# Fitting a nanobody to a protein adenylyltransferase

The nanobody covers a surface of helices, strands and loops on a Methanosarcinaceae protein adenylyltransferase, where acidic side chains lie beside hydrophobic ones. Every structure and binding effect described here is computed, not measured.

Target sequence: MEGRHIIMHDMKVLIKQHRNEIRQMFKAEIIGIFGSYARGEQKADSDVDVLVNFDDGATLFDLVGLGDYLEEILGIPVDVVSMRALHPMMRDDVLRELVAL

Starting nanobody: QVQLQESGGGLVQAGGSLRLSCTTSGFTSSISAYSWFRQAPGEEREFVGAIRLRRGSTYYADSVKGRFTISRDNAKNTFYLQMNSLKTEDTAVYYCAASTVLGAPIRYPESYDYWGQGTQVTVSS

A model of the two together, with the target as the first chain:
Amino acid sequence: MEGRHIIMHDMKVLIKQHRNEIRQMFKAEIIGIFGSYARGEQKADSDVDVLVNFDDGATLFDLVGLGDYLEEILGIPVDVVSMRALHPMMRDDVLRELVAL
Amino acid sequence: QVQLQESGGGLVQAGGSLRLSCTTSGFTSSISAYSWFRQAPGEEREFVGAIRLRRGSTYYADSVKGRFTISRDNAKNTFYLQMNSLKTEDTAVYYCAASTVLGAPIRYPESYDYWGQGTQVTVSS
């Protein structure tokens, strides 16, 4: 879709529709969206921050591939953040603003 | 051990351009992301932009999108912040930073293990 304009509701619907594929292809569970989209502060060219829990068998290729996959289905820039990579001091801040899926 | 060194700061008129460099040395093979942060007097450190090395994707604060660009020189262990259309509110000390944790949240200073000393950018009206 050229000239894409997406809102939070549409992103949630699209991600939920692909939940099984994401699990099978990338060994991943999407936990939620945080950052500017979750706070309602996004601009037209804002990226979306997606919090992900990867299974123990997941590798670098799963993380990279998921990022590319989500950008394709959402049509906007995506940053994939691993739940395991959250420093304890920042975890509360990220989870507080999280829009769970 | 990783060392980061910024350069290229200085005084510039509003509307002008500067290119900052961050030269990296040491055990850099473990780095997953590089970023730029800035800090104006009396303010907290603010995210400017980052590059995730594995995907090659770049990310920017909304206040600098379309004006600032991050790039890398693979051969020189250097990454850059090209700053165009500078405004007086861009005046700050600019820091480069590096994270070794794959998938860490790039907009948060706590995600970064290594920091440079900073370089002053002053934008005059």
């Amino acid at each position: 879709m050229e000239g894409r304009h997406i809102i939070m509701h549409d992103m949630k619907v699209l991600i939920k529709q692909h939940r099984n594929e994401i699990r099978q292809m990338f060994k991943a569970e999407i936990i939620g969206i945080f950052g500017s989209y979750a706070r309602g502060e996004q601009k037209a060219d804002s990226d979306v921050d997606v919090l992900v829990n990867f299974d123990d068998g997941a590798t670098l290729f799963d993380l990279v591939g998921l990022g590319d996959y989500l950008e394709e289905i959402l049509g906007i820039p995506v940053d994939v953040v691993s739940m395991r990579a959250l420093h304890p001091m920042m975890r509360d801040d990220v989870l507080r603003e999280l829009v769970a899926l | 051990q990783v060392q980061l060194q910024e350069s290229g700061g200085g005084l510039v008129q509003a509307g002008g351009s500067l290119r900052l460099s961050c030269t990296t040395s040491g055990f850099t093979s473990s780095i997953s992301a590089y970023s730029w942060f800035r800090q104006a007097p009396g303010e907290e450190r603010e995210f400017v932009g980052a590059i995730r090395l594995r995907r090659g994707s770049t990310y920017y604060a909304d206040s600098v999108k379309g004006r600032f660009t991050i790039s890398r020189d693979n051969a020189k262990n250097t990454f850059y912040l090209q700053m165009n259309s500078l405004k007086t509110e861009d005046t700050a000390v600019y820091y480069c930073a590096a994270s070794t944790v794959l998938g860490a949240p790039i907009r948060y200073p706590e995600s970064y293990d290594y920091w440079g000393q900073g370089t002053q950018v002053t934008v005059s009206s």

Numbering runs sequentially along each chain, without an antibody scheme. Each mutant is made from, and compared with, the best design so far, called the baseline.

## 1. Y59N/P105G

What does Y59N/P105G do by shrinking side chains in CDR2 and CDR3? It is predicted to weaken binding greatly. In the baseline, Tyr59 packs against the target's Asp47, Val78 and Asp79, hydrogen-bonding to Asp79 and the Val78 backbone. Binder Pro105 rests on target Val81, Leu86 and Met90. The mutant has no reliable placement, and either loss could be responsible.

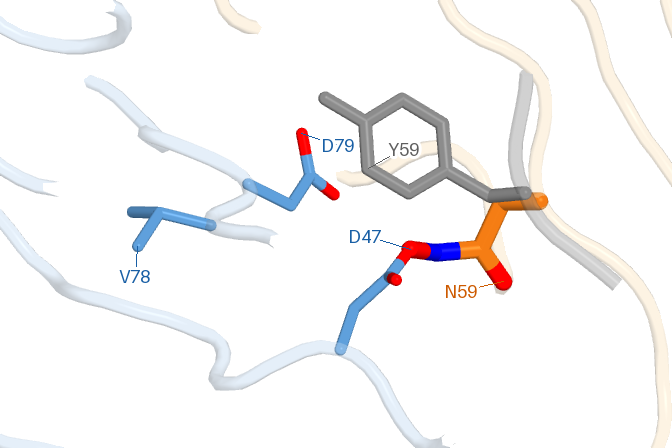
Y59N beside Asp47, Val78 and Asp79, with the old side chain gray, the new one orange and target residues blue. Throughout, dashed lines are the polar contacts of just the one model drawn; the description keeps to bonds found in a majority of the models.

## 2. R55Y/Y59R

Can two CDR2 side chains trade places, as in R55Y/Y59R? The swap is predicted to weaken binding sharply. Binder Arg55 normally forms salt bridges with target Asp68 and Glu71 and hydrogen bonds to the backbone of Gly67 and Val78. Tyrosine lacks that charge, but Tyr59 is also gone, and the mutant's position is uncertain.

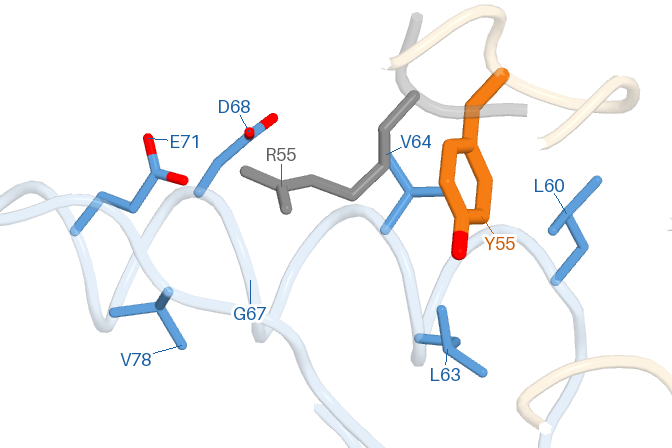
R55Y near target Val64, Gly67, Asp68, Glu71 and Val78.

## 3. L102G

What happens when L102G removes a CDR3 side chain? Predicted binding stays about the same. Leucine lies against target Leu60 and Leu63, whereas glycine only grazes them, so this packing seems to contribute little. The baseline keeps leucine.

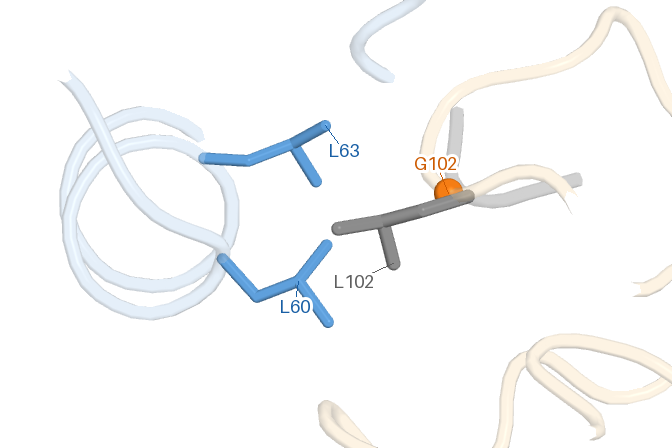
L102G beside target Leu60 and Leu63.

## 4. Y59N/R107Y

How does Y59N/R107Y fare? It is predicted to weaken binding severely, and no dependable complex emerges. Besides the Tyr59 ring, the binder gives up CDR3's Arg107, whose salt bridge to target Asp47 a neutral tyrosine cannot reproduce.

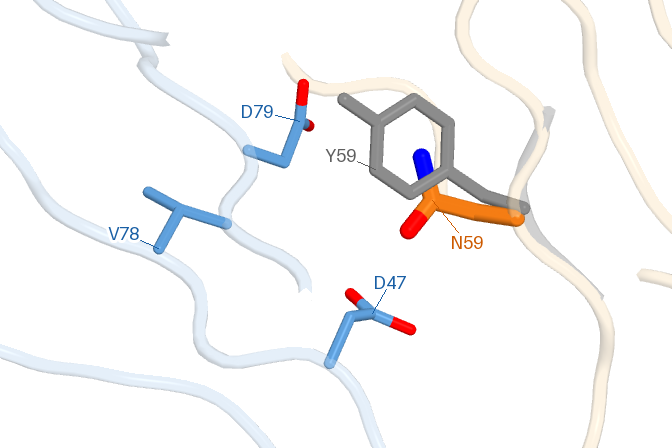
Y59N overlaid on the baseline pose, near target Asp47, Val78 and Asp79.

## 5. R55Y/Y59W

What if R55Y/Y59W makes both CDR2 positions aromatic? Binding is predicted to weaken greatly. Tryptophan keeps a ring at binder position 59 but lacks tyrosine's hydroxyl, while position 55 loses the charge facing target Asp68 and Glu71. With no trustworthy pose, both explanations remain tentative.

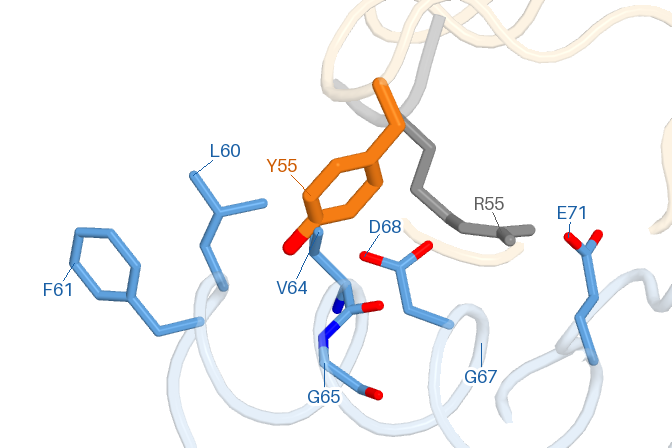
R55Y overlaid on the baseline pose, near target Val64, Asp68 and Glu71.

## 6. Y108F/S111N

What follows from two conservative CDR3 substitutions, Y108F/S111N? Together they are predicted to weaken binding sharply. Binder Tyr108 sits against target Met90 and Val94, and binder Ser111 just brushes Met90. The mutant cannot be placed reliably, and these contacts do not explain so large an effect.

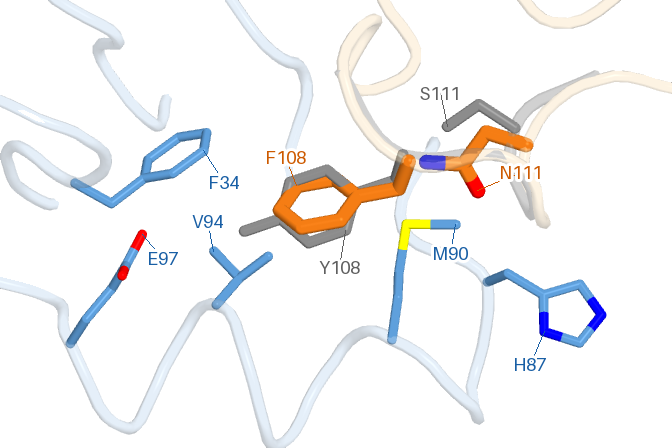
Y108F/S111N overlaid on the baseline pose, near target His87, Met90 and Val94.

## 7. G103V

What does G103V do by adding a branched side chain to CDR3? This alone is predicted to weaken binding greatly, leaving the pose unresolved. Binder Gly103 makes a backbone-to-backbone hydrogen bond with target Ser82. Valine may crowd this close approach or disfavor the loop shape it requires.

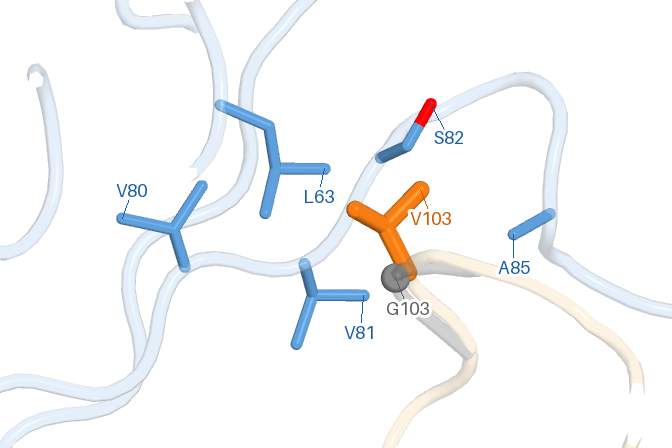
G103V overlaid on the baseline pose, near target Leu63, Val81 and Ser82.

## 8. A104G

How about A104G, one step along the loop? It is predicted to leave binding essentially unchanged. Alanine and glycine both merely skim target Val81 and Ala85, suggesting that the methyl group matters little. Alanine stays.

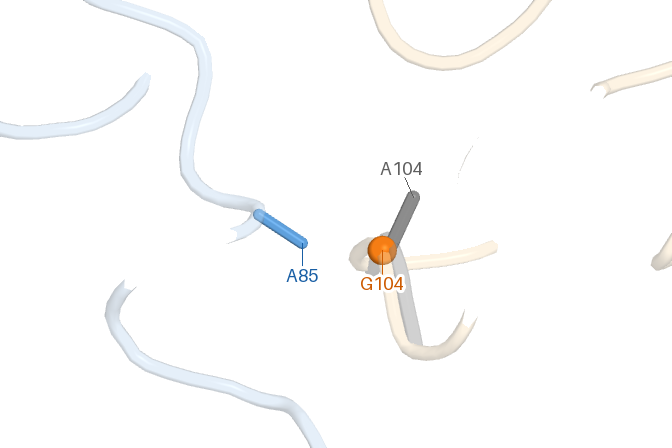
A104G beside target Ala85.

## 9. I106V/S111N

How does CDR3 respond to I106V/S111N? The pair is predicted to weaken binding severely, with no credible placement. Binder Ile106 and Ser111 only graze target Asp79 and Met90, respectively, so contacts offer little explanation. S111N also appears in mutant 6, which makes it suspect, but it is never tested alone.

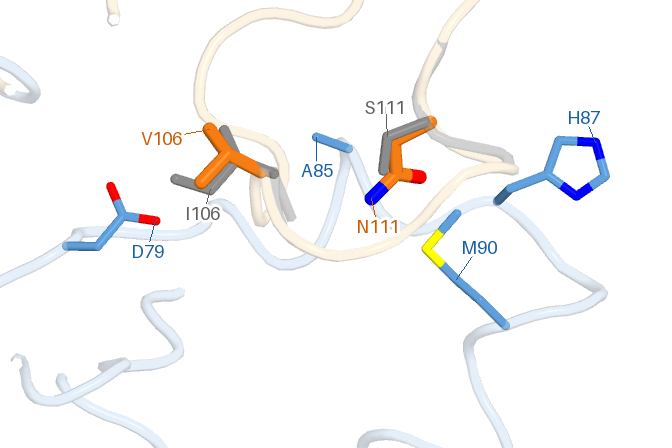
I106V/S111N overlaid on the baseline pose, near target Asp79, His87 and Met90.

## 10. R54F

What comes of R54F, which trades a CDR2 charge for a ring? It is predicted to strengthen binding. Arginine scarcely reaches target Val64, whereas phenylalanine settles against target Leu60. A nonpolar ring probably suits this hydrophobic part of the helix better. This mutant becomes the baseline.

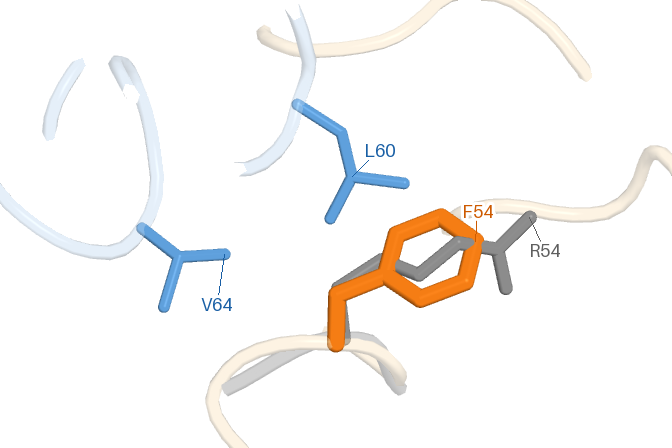
R54F beside target Leu60 and Val64.

## 11. R55L

What does a hydrophobic side chain do next door, in R55L? It is predicted to weaken binding greatly, and the pose becomes uncertain. Leucine might mimic arginine's packing against target Val64 and Gly67, but its side chain offers neither salt bridges nor hydrogen bonds. This single substitution suggests that those polar interactions anchor CDR2.

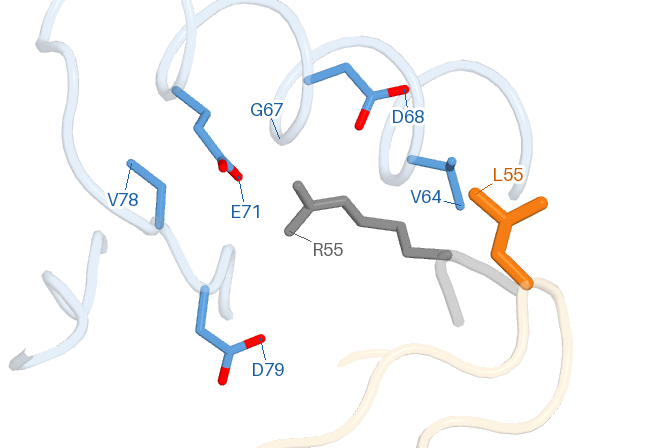
R55L near target Val64, Gly67, Asp68, Glu71 and Val78.

## 12. Y34D

Does Y34D in CDR1 make a difference? Binding is predicted to strengthen, and the substitution joins R54F in the baseline. Neither side chain contacts the target consistently. Elsewhere, binder Lys65 gains a salt bridge to target Asp45, while binder Arg52 stops packing against target Asp79. The benefit is presumably indirect, and its cause is unclear.

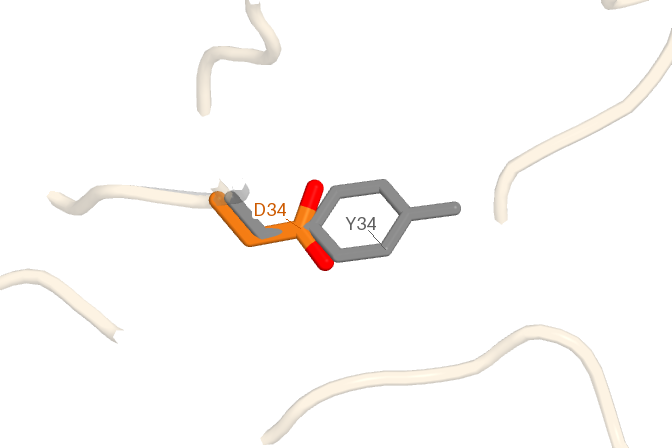
Y34D, with no target residue close enough to draw.

## 13. R55W/G103L

How do the bulky side chains of R55W/G103L fare? They are predicted to weaken binding sharply. Tryptophan meets target Leu63 and Val64 but makes none of arginine's polar contacts. Leucine preserves the backbone bond to target Ser82 and adds packing, including against the target's Phe54 and Val80. Binder Tyr59 also loses its bond to the target's Val78 backbone. Extra packing apparently cannot repay the polar losses.

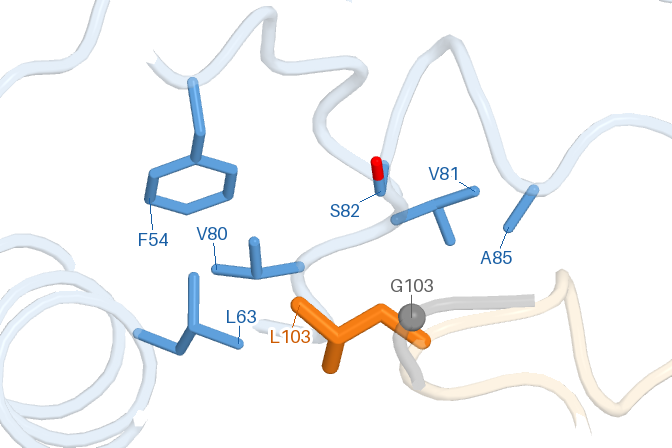
G103L among target Phe54, Leu63, Val80, Val81 and Ser82.

## 14. I106Q

What happens when I106Q puts an amide into CDR3? It is predicted to weaken binding. Glutamine hydrogen-bonds to target Asp79, which isoleucine hardly reaches. The new bond may not cover the cost of stripping water from the amide, or isoleucine may help support the loop.

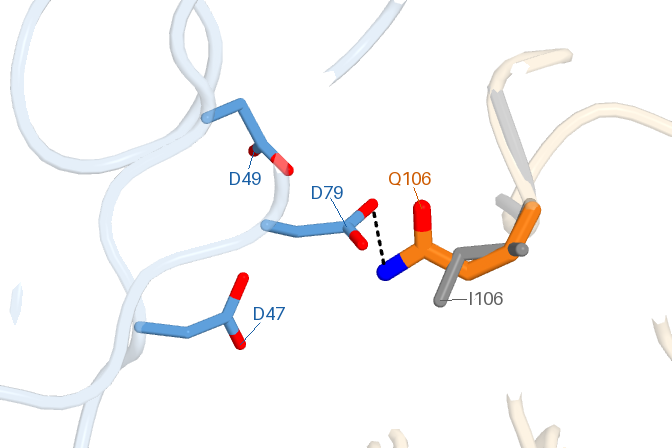
I106Q near target Asp47, Asp49 and Asp79.

## 15. F54W/Y59M

Where does F54W/Y59M leave CDR2? Binding is predicted to weaken greatly. Tryptophan keeps the contact with target Leu60. Methionine still lies against target Asp47 and Asp79 but lacks tyrosine's hydrogen bonds. Their loss is the likelier cause, although the pair cannot be separated.

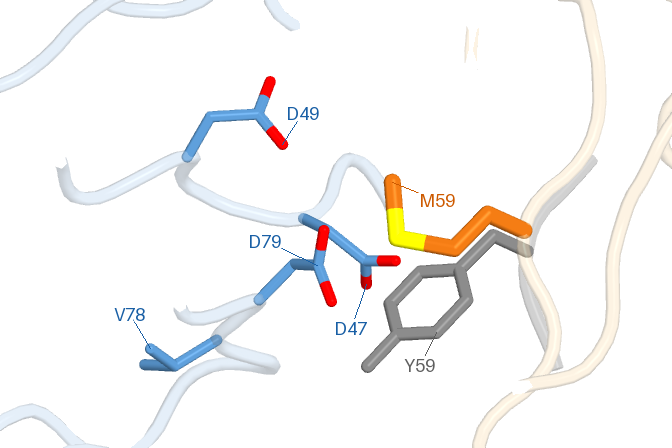
Y59M near target Asp47, Val78 and Asp79.

## 16. P105Y/R107S

What is the effect of P105Y/R107S in CDR3? It is predicted to weaken binding severely. Tyrosine reaches target Phe34 and Val94 but leaves Val81, while binder Tyr108 loses its own contact with Val94. Serine forfeits the salt bridge to target Asp47. Both rearranged packing and lost charge may contribute.

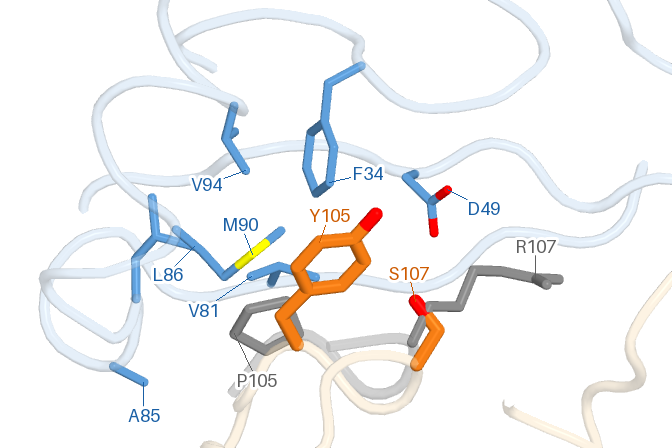
P105Y/R107S near target Phe34, Val81, Leu86, Met90 and Val94.

## 17. Y59N/P105L

How does Y59N/P105L compare with the baseline? It is predicted to weaken binding. Leucine retains proline's partners and adds target Phe34, but asparagine replaces tyrosine's network with a hydrogen bond to target Asp47. The binder also loses Arg107's salt bridge, Lys65's bond to the target's Asp45 backbone and Tyr108's contact with target Val94, suggesting a disturbance that spreads.

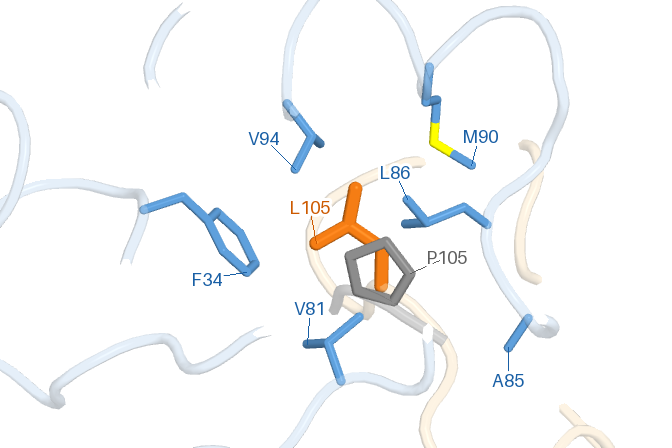
P105L near target Phe34, Val81, Leu86 and Met90.

## 18. L53V/D113E

What does L53V/D113E do by shortening a CDR2 side chain and lengthening one in CDR3? It is predicted to strengthen binding, and both substitutions are kept. Neither position holds a lasting target contact before or after. An effect on loop shape is possible, but the contacts give no explanation.

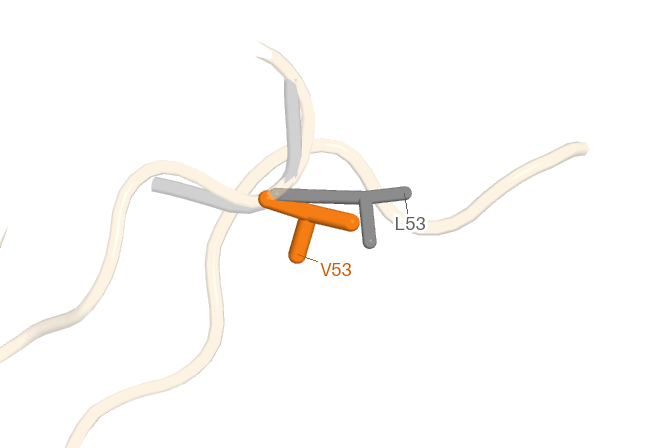
L53V, with no target residue near enough to show.

## What this target wants

The best design carries Y34D/L53V/R54F/D113E, a combination predicted to strengthen binding greatly over the start.

Final nanobody: QVQLQESGGGLVQAGGSLRLSCTTSGFTSSISADSWFRQAPGEEREFVGAIRVFRGSTYYADSVKGRFTISRDNAKNTFYLQMNSLKTEDTAVYYCAASTVLGAPIRYPESYEYWGQGTQVTVSS

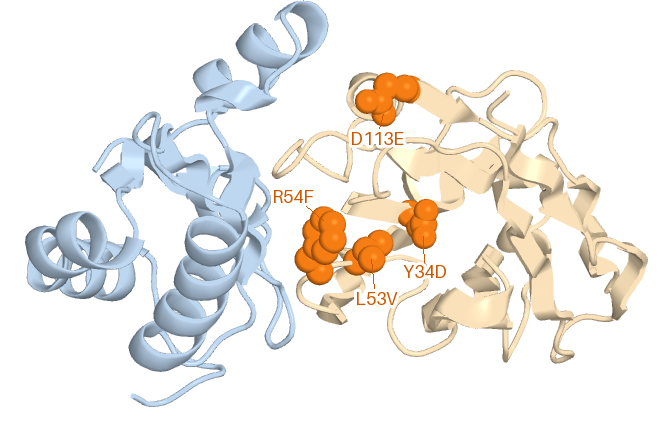
The final complex, with the target pale blue, the binder pale orange and side chains that differ from the start as orange spheres.

In CDR2, the predictions favor positively charged Arg55 facing target Asp68 and Glu71, the ring and hydroxyl of Tyr59 on the target's Val78–Asp79 strand, and nonpolar Phe54 against target Leu60. In CDR3, they favor tiny Gly103 against target Ser82 and, on evidence from paired substitutions only, Pro105 and Tyr108 on the hydrophobic patch around target Met90. Binder Arg52, Lys65 and Arg107 supply positive partners for target Asp79, Asp45 and Asp47, respectively.

The predictions argue against trading the polar anchors for bulk, or assuming that lightly contacting residues such as binder Ile106 are free to change. Away from direct contact, they favor keeping the binder's Asp34, along with Val53 and Glu113 as a pair.